# Designing a minibinder for a YprB ribonuclease H-like protein

The target is a YprB ribonuclease H-like domain-containing protein.

Target sequence: MEMIDAAHKLLNEADAVIHFNGARFDIPHLNREFIEACLTPPSPYAQIDLLKVVKKNFRFPSNKLDYVTKALGLDHKISNSGHQLWVKCMAGDFQAWEEMKAYNMQDVVITEQLYDRLLPWITGHPSVGLYNGTEGDCCTNCGSANLQKRGFACTSVSKFQQYRCNDCGKWSRGNKRLSSVEIQGVK

Starting binder: MSESDKELVEAHADLLLNNPAVFKRDGGPFKPLYEELARLFDAFAAFVERKREENPDFGKDFQ

Predicted complex (target, then binder):
């Protein structure tokens, strides 16, 4: 079936699914369609919830996507008729299909803009250096080699080199323990 | 629509409407799969049109 094959190919090429506002991509529903079409699981991907990033790091008066994107000076979602637009699409309205496609593409553009703007604030981002073949250290989030050593990150017993990315602003630390102590404090 | 077709339409509508931006590594931050998303949209539209040609009442119970 051409439609389900296209969805499977898309997910199989994906390395990440990025979304906002806690919206949930219903993977179990699609997986049922895949197994019924005799397809195997698509390749694994990371999930990044930009709403969680916003809520963790900032106190906006509203955490709604439209508010946050306007506050950051980004493009914002143009209102659409939503369900009524899909009803027209199902009725074969060519102009409705073009409009829905434009809204879908706009949503992707807005998500990319917000992801790029939030990039240095994302913790737990898959390290880019694992996949770009770069020799030497690079920013975990943007892959830039333009890192500045800036002080040290310390646990209760260990010391690590701290870095700031001069391109995106992400703070990171090296994994090599520079020094340590034998005695750990307790409560 | 048949129950199978309804579930298929809803699965794809959920993907497109719930806006999980699907991204790929490109040597740096993740980048959207714009062309692949457009092809999925076009495949979905073509599927619906084919079903309407087979059954003019297709999609009338979509709510």
């Amino acid at each position: 079936m051409e439609m389900i094959d296209a969805a499977h190919k898309l997910l199989n090429e994906a390395d990440a699914v990025i979304h906002f506002n806690g919206a949930r991509f219903d993977i179990p529903h699609l997986n049922r369609e895949f197994i019924e079409a005799c397809l195997t699981p698509p390749s694994p991907y990371a999930q990044i919830d930009l709403l969680k990033v916003v809520k963790k790091n900032f106190r906006f008066p509203s955490n709604k996507l439209d508010y946050v994107t306007k506050a950051l000076g980004l493009d914002h979602k143009i209102s659409n008729s939503g369900h009524q637009l899909w009803v027209k699409c199902m009725a074969g309205d060519f102009q409705a299909w073009e409009e829905m496609k434009a809204y879908n593409m706009q949503d992707v553009v807005i998500t990319e803009q917000l992801y790029d703007r939030l990039l240095p604030w994302i913790t737990g981002h898959p390290s880019v250096g694992l996949y770009n073949g770069t020799e030497g250290d690079c920013c975990t989030n943007c892959g830039s080699a333009n890192l500045q050593k800036r002080g040290f990150a310390c646990t209760s017993v260990s010391k690590f080199q701290q870095y700031r990315c001069n391109d995106c602003g992400k703070w990171s630390r090296g994994n090599k323990r520079l020094s340590s102590v034998e005695i750990q404090g307790v409560k | 629509m048949s129950e199978s077709d309804k579930e298929l339409v809803e699965a794809h509508a959920d993907l497109l409407l719930n806006n999980p931006a699907v991204f790929k590594r490109d040597g740096g931050p993740f980048k959207p799969l714009y062309e692949e998303l457009a092809r999925l949209f076009d495949a979905f539209a073509a599927f619906v049109e084919r079903k309407r040609e087979e059954n003019p009442d297709f999609g009338k119970d979509f709510q």

All structures here, and all verdicts on whether binding rises, falls or holds, are computed rather than measured.

## Round 1: Leu8Pro, Phe30Leu, Lys31Leu, Phe47Arg

Binder Leu8 and Phe47 touch target Met3, Phe30 sits against target Ile18 and Tyr115, and Lys31 grazes target Glu112. Would this variant bind weaker or stronger than the baseline, our starting design?

Far weaker, the prediction says, so it is dropped. No reliable binding position emerges. Proline may disrupt the binder's first helix, though no mutation is tested alone.

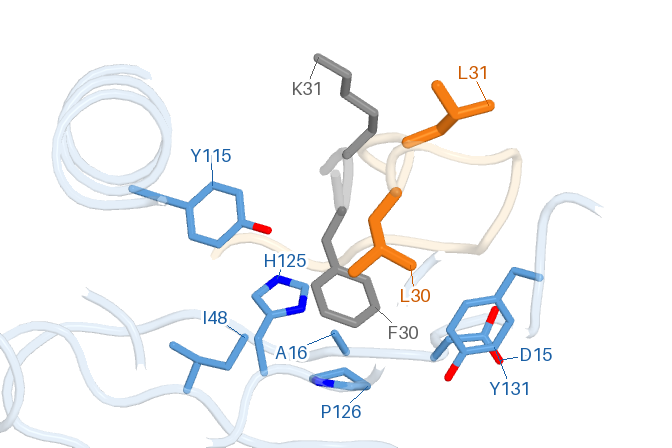
Phe30Leu and Lys31Leu near target Tyr115 and His125, with old side chains gray, new ones orange and target residues blue. In every panel, a dashed line is a polar contact in that particular model; only those that persist from model to model count as bonds in the text.

## Round 2: Lys24His, Pro29Gln, Phe30Lys, Leu33Tyr

Binder Lys24 skims target Asp15, Pro29 and Phe30 share target Tyr115, and Leu33 meets target Leu10. Would these mutations hurt the grip?

Yes, predicted binding weakens, and the baseline stays. His24 bonds to the target backbone and Lys30 forms salt bridges with target Glu112 and Asp116, but Gln29 loses contact. The new polar bonds may not repay the lost hydrophobic packing.

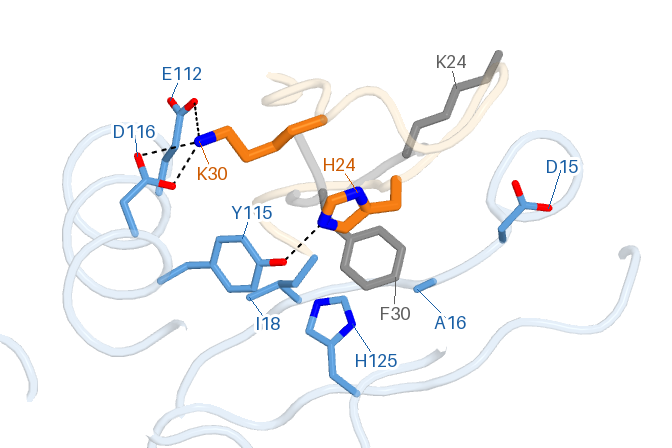
Phe30Lys and Lys24His with target Asp15, Glu112, Tyr115 and Asp116.

## Round 3: Val9Ala, Lys24Tyr

Binder Val9 rests on target Met90, while Lys24 brushes target Glu13 and Asp15. Say we make both mutations: gain, loss or no real change?

A predicted loss, so neither is kept. Ala9 leaves target Met90. Tyr24 bonds to the backbone of target Asp15 and Ala16, and binder Val22 replaces Ala21 opposite target Ile18. The binder's strand seems to slip by one residue, perhaps into a poorer fit.

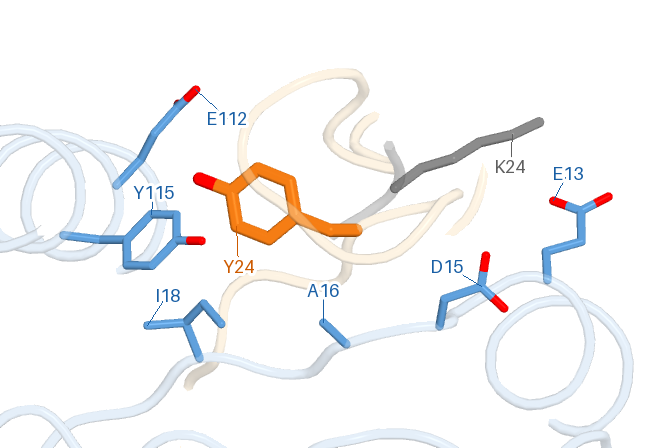
Lys24Tyr with target Asp15, Ala16, Ile18 and Tyr115.

## Round 4: Phe23Tyr, Phe41Gly, Phe44Tyr, Arg50Tyr

Binder Phe23 lies against target Ile18, Phe41 and Phe44 flank target Trp97, and Arg50 grazes target Glu2. Is this variant a weaker or stronger partner?

Much weaker, by prediction, and it is discarded. The complex cannot be modelled reliably. Glycine removes a large hydrophobic side chain and destabilizes helices, making it a plausible culprit.

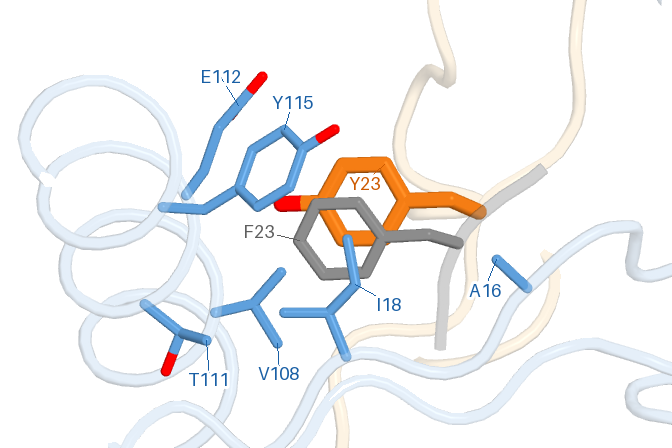
Phe23Tyr with target Ile18, Thr111 and Glu112.

## Round 5: Pro29Val, Arg50Lys

Binder Pro29 contacts target Tyr115, Leu119 and Cys142, while Arg50 hardly reaches the target. What do these mutations do to affinity?

Nothing meaningful is predicted, so the baseline stands. Val29 only brushes target Cys142 and Lys50 makes no lasting contact, suggesting neither original side chain is essential.

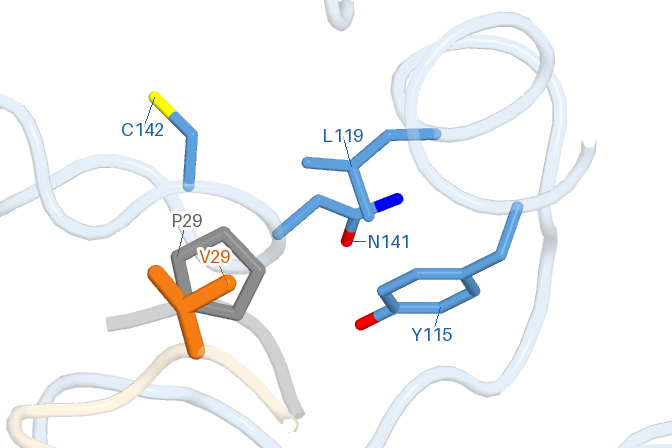
Pro29Val with target Tyr115, Leu119 and Cys142.

## Round 6: Leu8Trp, Val9Gln, Ala13Ser, Phe47Leu

Binder Leu8 and Phe47 meet target Met3, Val9 meets target Met90, and Ala13 skims target Trp86. If we introduce all four mutations, what happens to binding?

It is expected to stay put, and the baseline does too. Trp8 leaves target Met3, Leu47 keeps it, and Gln9 and Ser13 settle against target Trp86. Gains and losses may cancel.

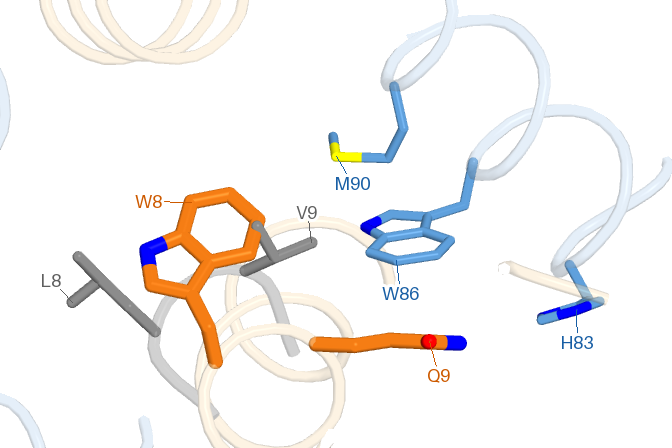
Leu8Trp and Val9Gln with target His83, Trp86 and Met90, the old binder overlaid on the new pose.

## Round 7: Leu33Trp, Gly59Phe

Binder Leu33 touches target Leu10, Glu13 and Ala14, and Gly59 grazes target Met90. Would this variant bind weaker or stronger?

Probably neither: predicted binding is roughly equal, so it is not adopted. Trp33 retains target Leu10 and Glu13, and Phe59 covers target Met90 and Ala91. Extra bulk apparently buys little here.

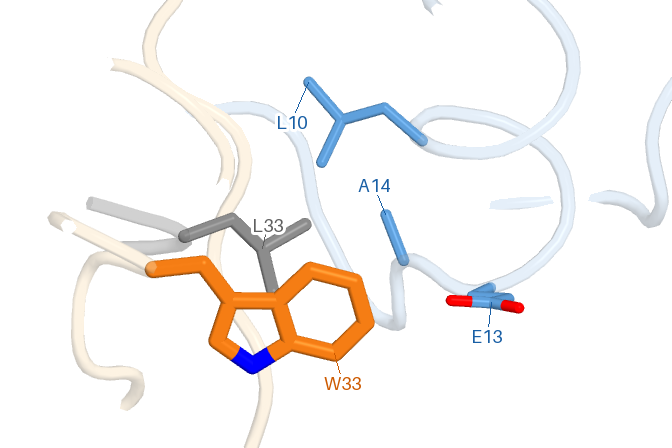
Leu33Trp with target Leu10, Glu13 and Ala14.

## Round 8: Gly27Gln, Gln63Glu

Through their backbones, binder Gly27 and Gln63 hydrogen-bond to target Asn132 and His83, respectively. Would these mutations hurt the grip?

No, predicted binding holds steady, and the baseline is unchanged. Both bonds disappear, so these links in a loop and at the chain's end probably contribute little.

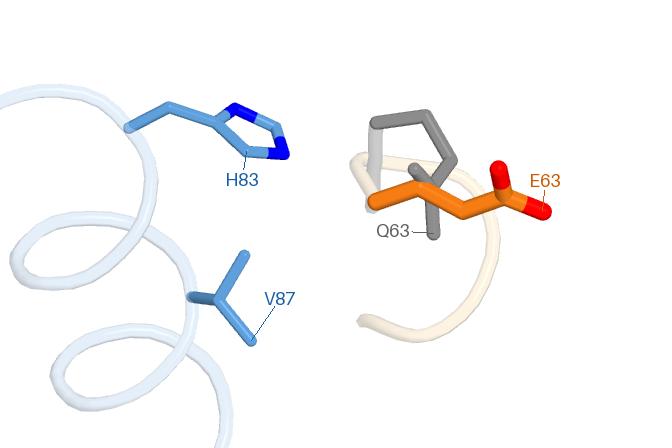
Gln63Glu with target His83 and Val87.

## Round 9: Ala21Val, Ala45Arg

Binder Ala21 pairs with the backbone of target Ile18 and touches target Thr111, while Ala45 meets target Trp97. Say we enlarge both: gain, loss or no real change?

A predicted gain, and this becomes the baseline. Val21, whose branched shape suits strands, keeps its contacts and adds target Val108. Arg45 lies along target Phe94 and Trp97 and forms a salt bridge with Glu98. Either or both could be responsible.

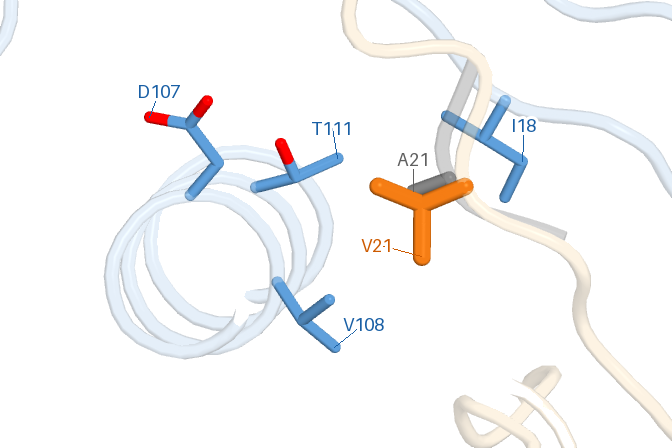
Ala21Val with target Ile18, Val108 and Thr111.

## Round 10: Leu15Phe, Pro20Asn, Phe30Leu, Gly59Asp

Binder Leu15 and Pro20 lean on target Phe25, Phe30 spans the patch around target Tyr115, and Gly59 skims target Met90. Is this variant a weaker or stronger partner?

Far stronger, the prediction says, and all four mutations join the baseline. Phe15 nestles among target Leu11, Ile27 and Leu30, and Asn20 hydrogen-bonds to target His19 and Asp26. Binder Leu30 keeps target Tyr115 and His125, while Asp59 meets target Met90 and Ala91.

Better hydrophobic filling and new hydrogen bonds may explain the gain, though the credit cannot be divided. Evidently Phe30Leu, also present in round 1, can be accommodated.

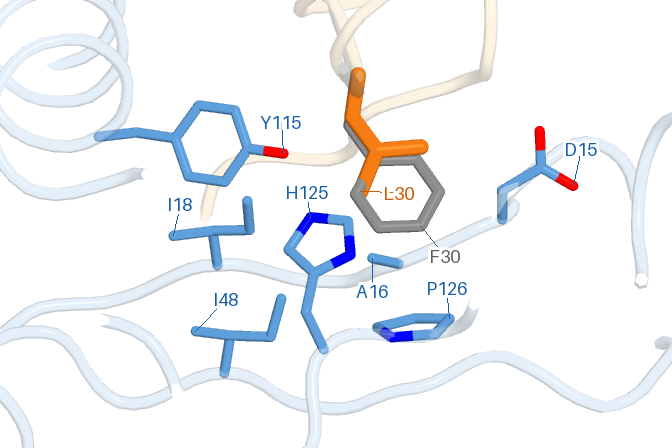
Phe30Leu with target Ile18, Ile48, Tyr115 and His125.

## Round 11: Phe15Tyr, Val21Ile

Binder Phe15 sits among target Leu11, Ile27 and Leu30, and Val21 touches target Val108 and Thr111. What does slightly enlarging each do to affinity?

It lowers predicted affinity, so the baseline stays. Ile21 keeps the same partners, but Tyr15 leaves its hydrophobic site for target His29. The cost of burying a hydroxyl is a likely reason.

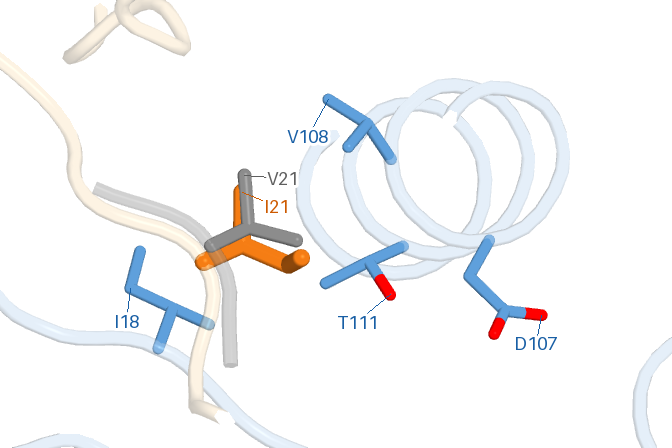
Val21Ile with target Ile18, Val108 and Thr111.

## Round 12: Asp42Glu, Phe44Tyr

Binder Asp42 forms a salt bridge with target Lys101, and Phe44 contacts target Met3, Trp86 and Trp97. If we introduce both mutations, what happens to binding?

It is predicted to decrease, and neither is kept. Glu42 preserves the bridge, while Tyr44 hydrogen-bonds to target Trp86. This nonpolar site may dislike a hydroxyl, though the contacts do not settle it.

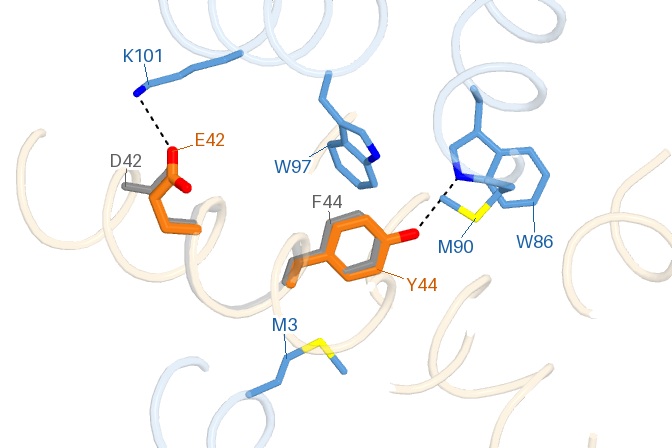
Phe44Tyr and Asp42Glu with target Met3, Trp86, Trp97 and Lys101.

## Round 13: Glu10Asp, Phe15Leu, Val22Lys, Phe41Thr

Binder Glu10 grazes target His29. Phe15, Val22 and Phe41 occupy hydrophobic sites at target Leu11, Leu10 and Trp97, respectively. Would this variant bind weaker or stronger?

Far weaker, by prediction, and it is dropped. No dependable bound structure appears. Earlier designs docked with Leu15, so suspicion falls on burying a charge at 22 or losing the ring at 41.

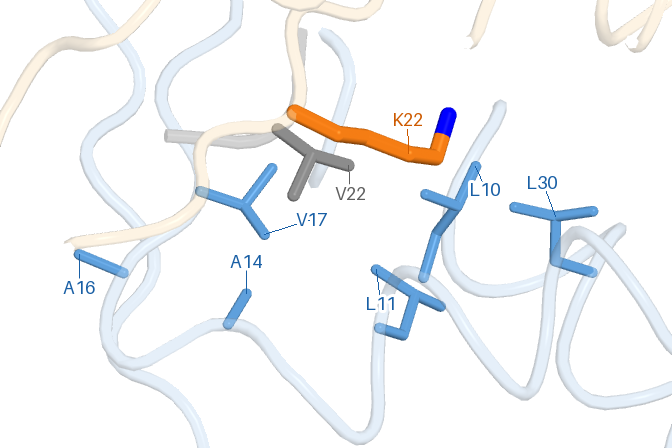
Val22Lys with target Leu10, Leu11, Ala14 and Val17.

## Round 14: Glu10His, Tyr34Leu, Leu37Met, Arg52Tyr

Binder Glu10 skims target His29, and Leu37 touches target Leu10 and Val108. Tyr34 hydrogen-bonds to target Glu112, and Arg52 to the backbone of target Ala91. Would these mutations hurt the grip?

Yes, predicted binding weakens, leaving the baseline in place. Leu34 and Met37 retain only target Val108, and Tyr52 merely rests on target Ala91. Losing both hydrogen bonds may be the cost.

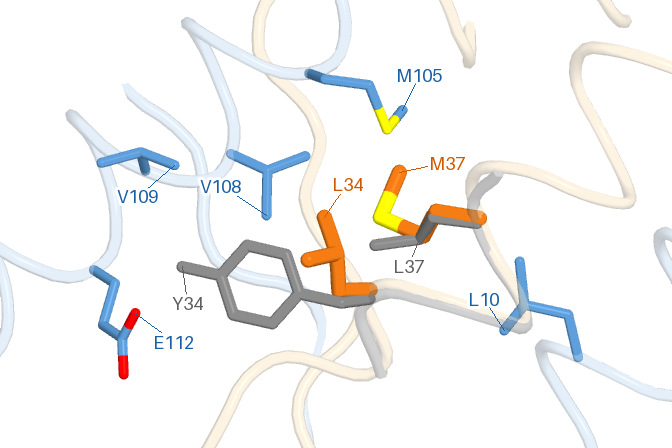
Tyr34Leu and Leu37Met with target Leu10, Val108, Val109 and Glu112.

## Round 15: Leu8Met, Leu37Gln

Binder Leu8 touches target Ile4 and Glu33, while Leu37 meets target Leu10 and Val108. Say we swap both: gain, loss or no real change?

No real change is predicted, so the baseline stands. Met8 adds target Met3 and Gln37 loses target Leu10. That loss seems affordable, suggesting position 37 was not the main problem in round 14.

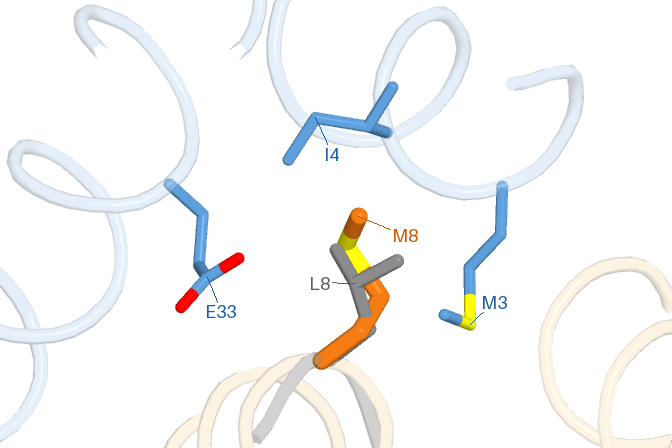
Leu8Met with target Met3, Ile4 and Glu33.

## Round 16: Glu10Thr, Phe15Asn, Asn19Val, Arg45Phe

Binder Glu10 brushes target His29, Phe15 sits against target Leu11 and Ile27, Asn19 touches target Asp107, and Arg45 pairs with target Glu98. Is this variant a weaker or stronger partner?

Much weaker in the prediction, and it is discarded. Asn15 abandons the hydrophobic site for target Phe25 and Asp26. Phe45 keeps its aromatic neighbors but cannot form the salt bridge, while Thr10 and Val19 make little or no contact. These losses probably add up.

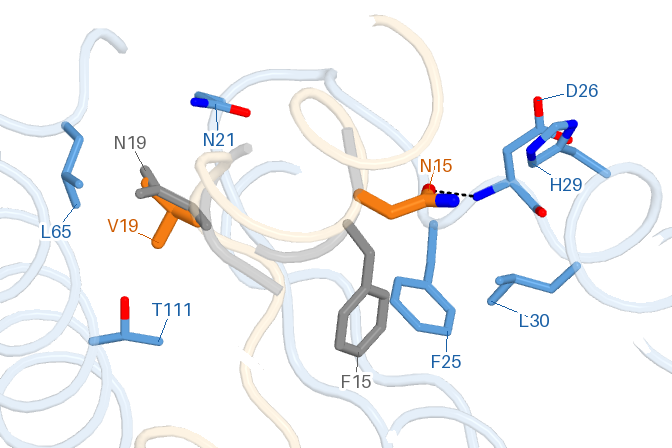
Phe15Asn and Asn19Val with target Phe25, Asp26, Leu30 and Thr111.

## Round 17: Val48Asn, Phe58Met

Binder Val48 and Phe58 both touch target Met90, and Val48 also meets target Trp97. What do these mutations do to affinity?

Predicted affinity holds steady, and the baseline remains. Both replacements keep the same partners, suggesting these positions tolerate varied chemistry.

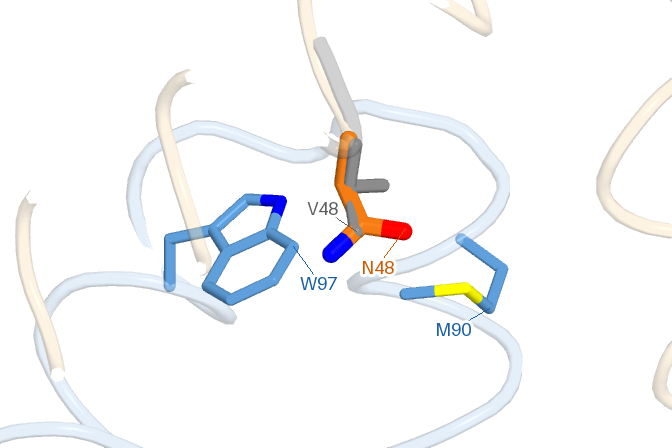
Val48Asn with target Met90 and Trp97.

## Round 18: Asp14His, Leu17Trp, Phe23Trp, Leu30Thr

Binder Asp14 lies near the like-charged target Asp26, Leu17 touches target Trp86 and Met100, and Phe23 and Leu30 share target Tyr115. If we introduce all four mutations, what happens to binding?

It is predicted to fall sharply, so none is kept. His14 hydrogen-bonds to target Asp26, but Trp17 loses target Trp86. Trp23 swings from target Ile18 toward His125 and Pro126, and Thr30 leaves target Tyr115. Disrupted packing likely outweighs the relief of charge repulsion.

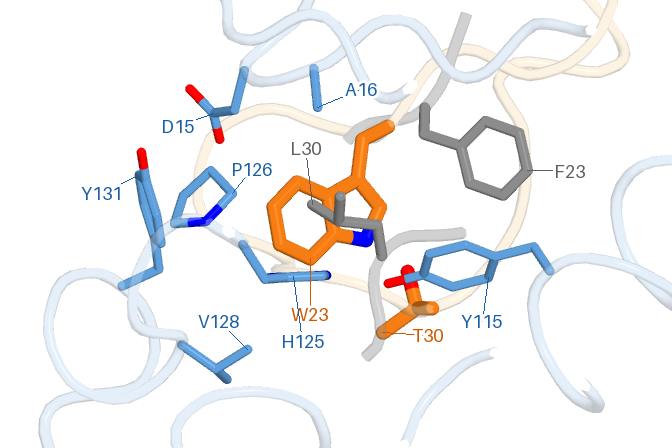
Phe23Trp and Leu30Thr with target Tyr115, His125 and Pro126.

## The final design

The best design is the round 10 baseline, carrying Leu15Phe, Pro20Asn, Ala21Val, Phe30Leu, Ala45Arg and Gly59Asp. Its interface is modelled with confidence, and its predicted binding is far better than the starting design's.

Final sequence: MSESDKELVEAHADFLLNNNVVFKRDGGPLKPLYEELARLFDAFRAFVERKREENPDFDKDFQ

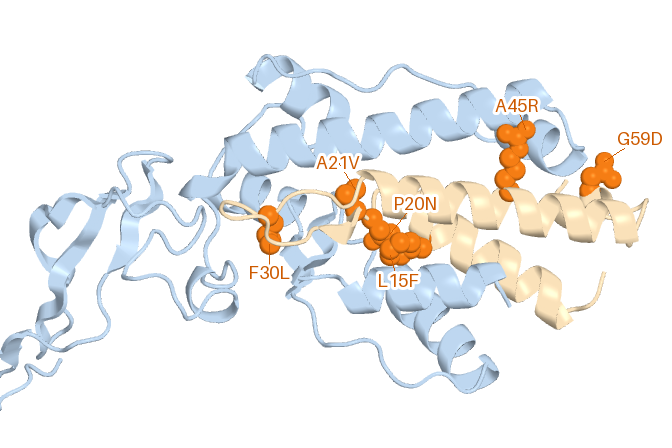
The final complex, with the target pale blue, the binder pale orange and the mutated side chains as orange spheres.

## What does this target want from a binder?

The predictions favor well-fitted hydrophobic anchors: binder Phe15 among target Leu11, Ile27 and Leu30, binder Phe41 and Phe44 around target Trp97, and binder Phe23 and Leu30 against target Tyr115. They also favor a binder strand at positions 21 to 23 paired with the backbone of target Asp15, Ala16 and Ile18, with compact valines at 21 and 22.

Polar side chains appear useful where they find partners: binder Asn20 with target His19 and Asp26, Tyr34 with target Glu112, Arg45 with target Glu98, and Arg52 with the backbone of target Ala91. Binder positions 27, 37, 48, 50, 58 and 63 look tolerant.

The predictions disfavor polar groups at the hydrophobic anchors, even a tyrosine hydroxyl at binder position 15 or 44. Also suspect are a small residue at 41, a charge at 22, tryptophan at 17 or 23, a ring at 24 that shifts the strand, and proline within the first helix. Every mutation was tested alongside others, so these preferences remain inferences.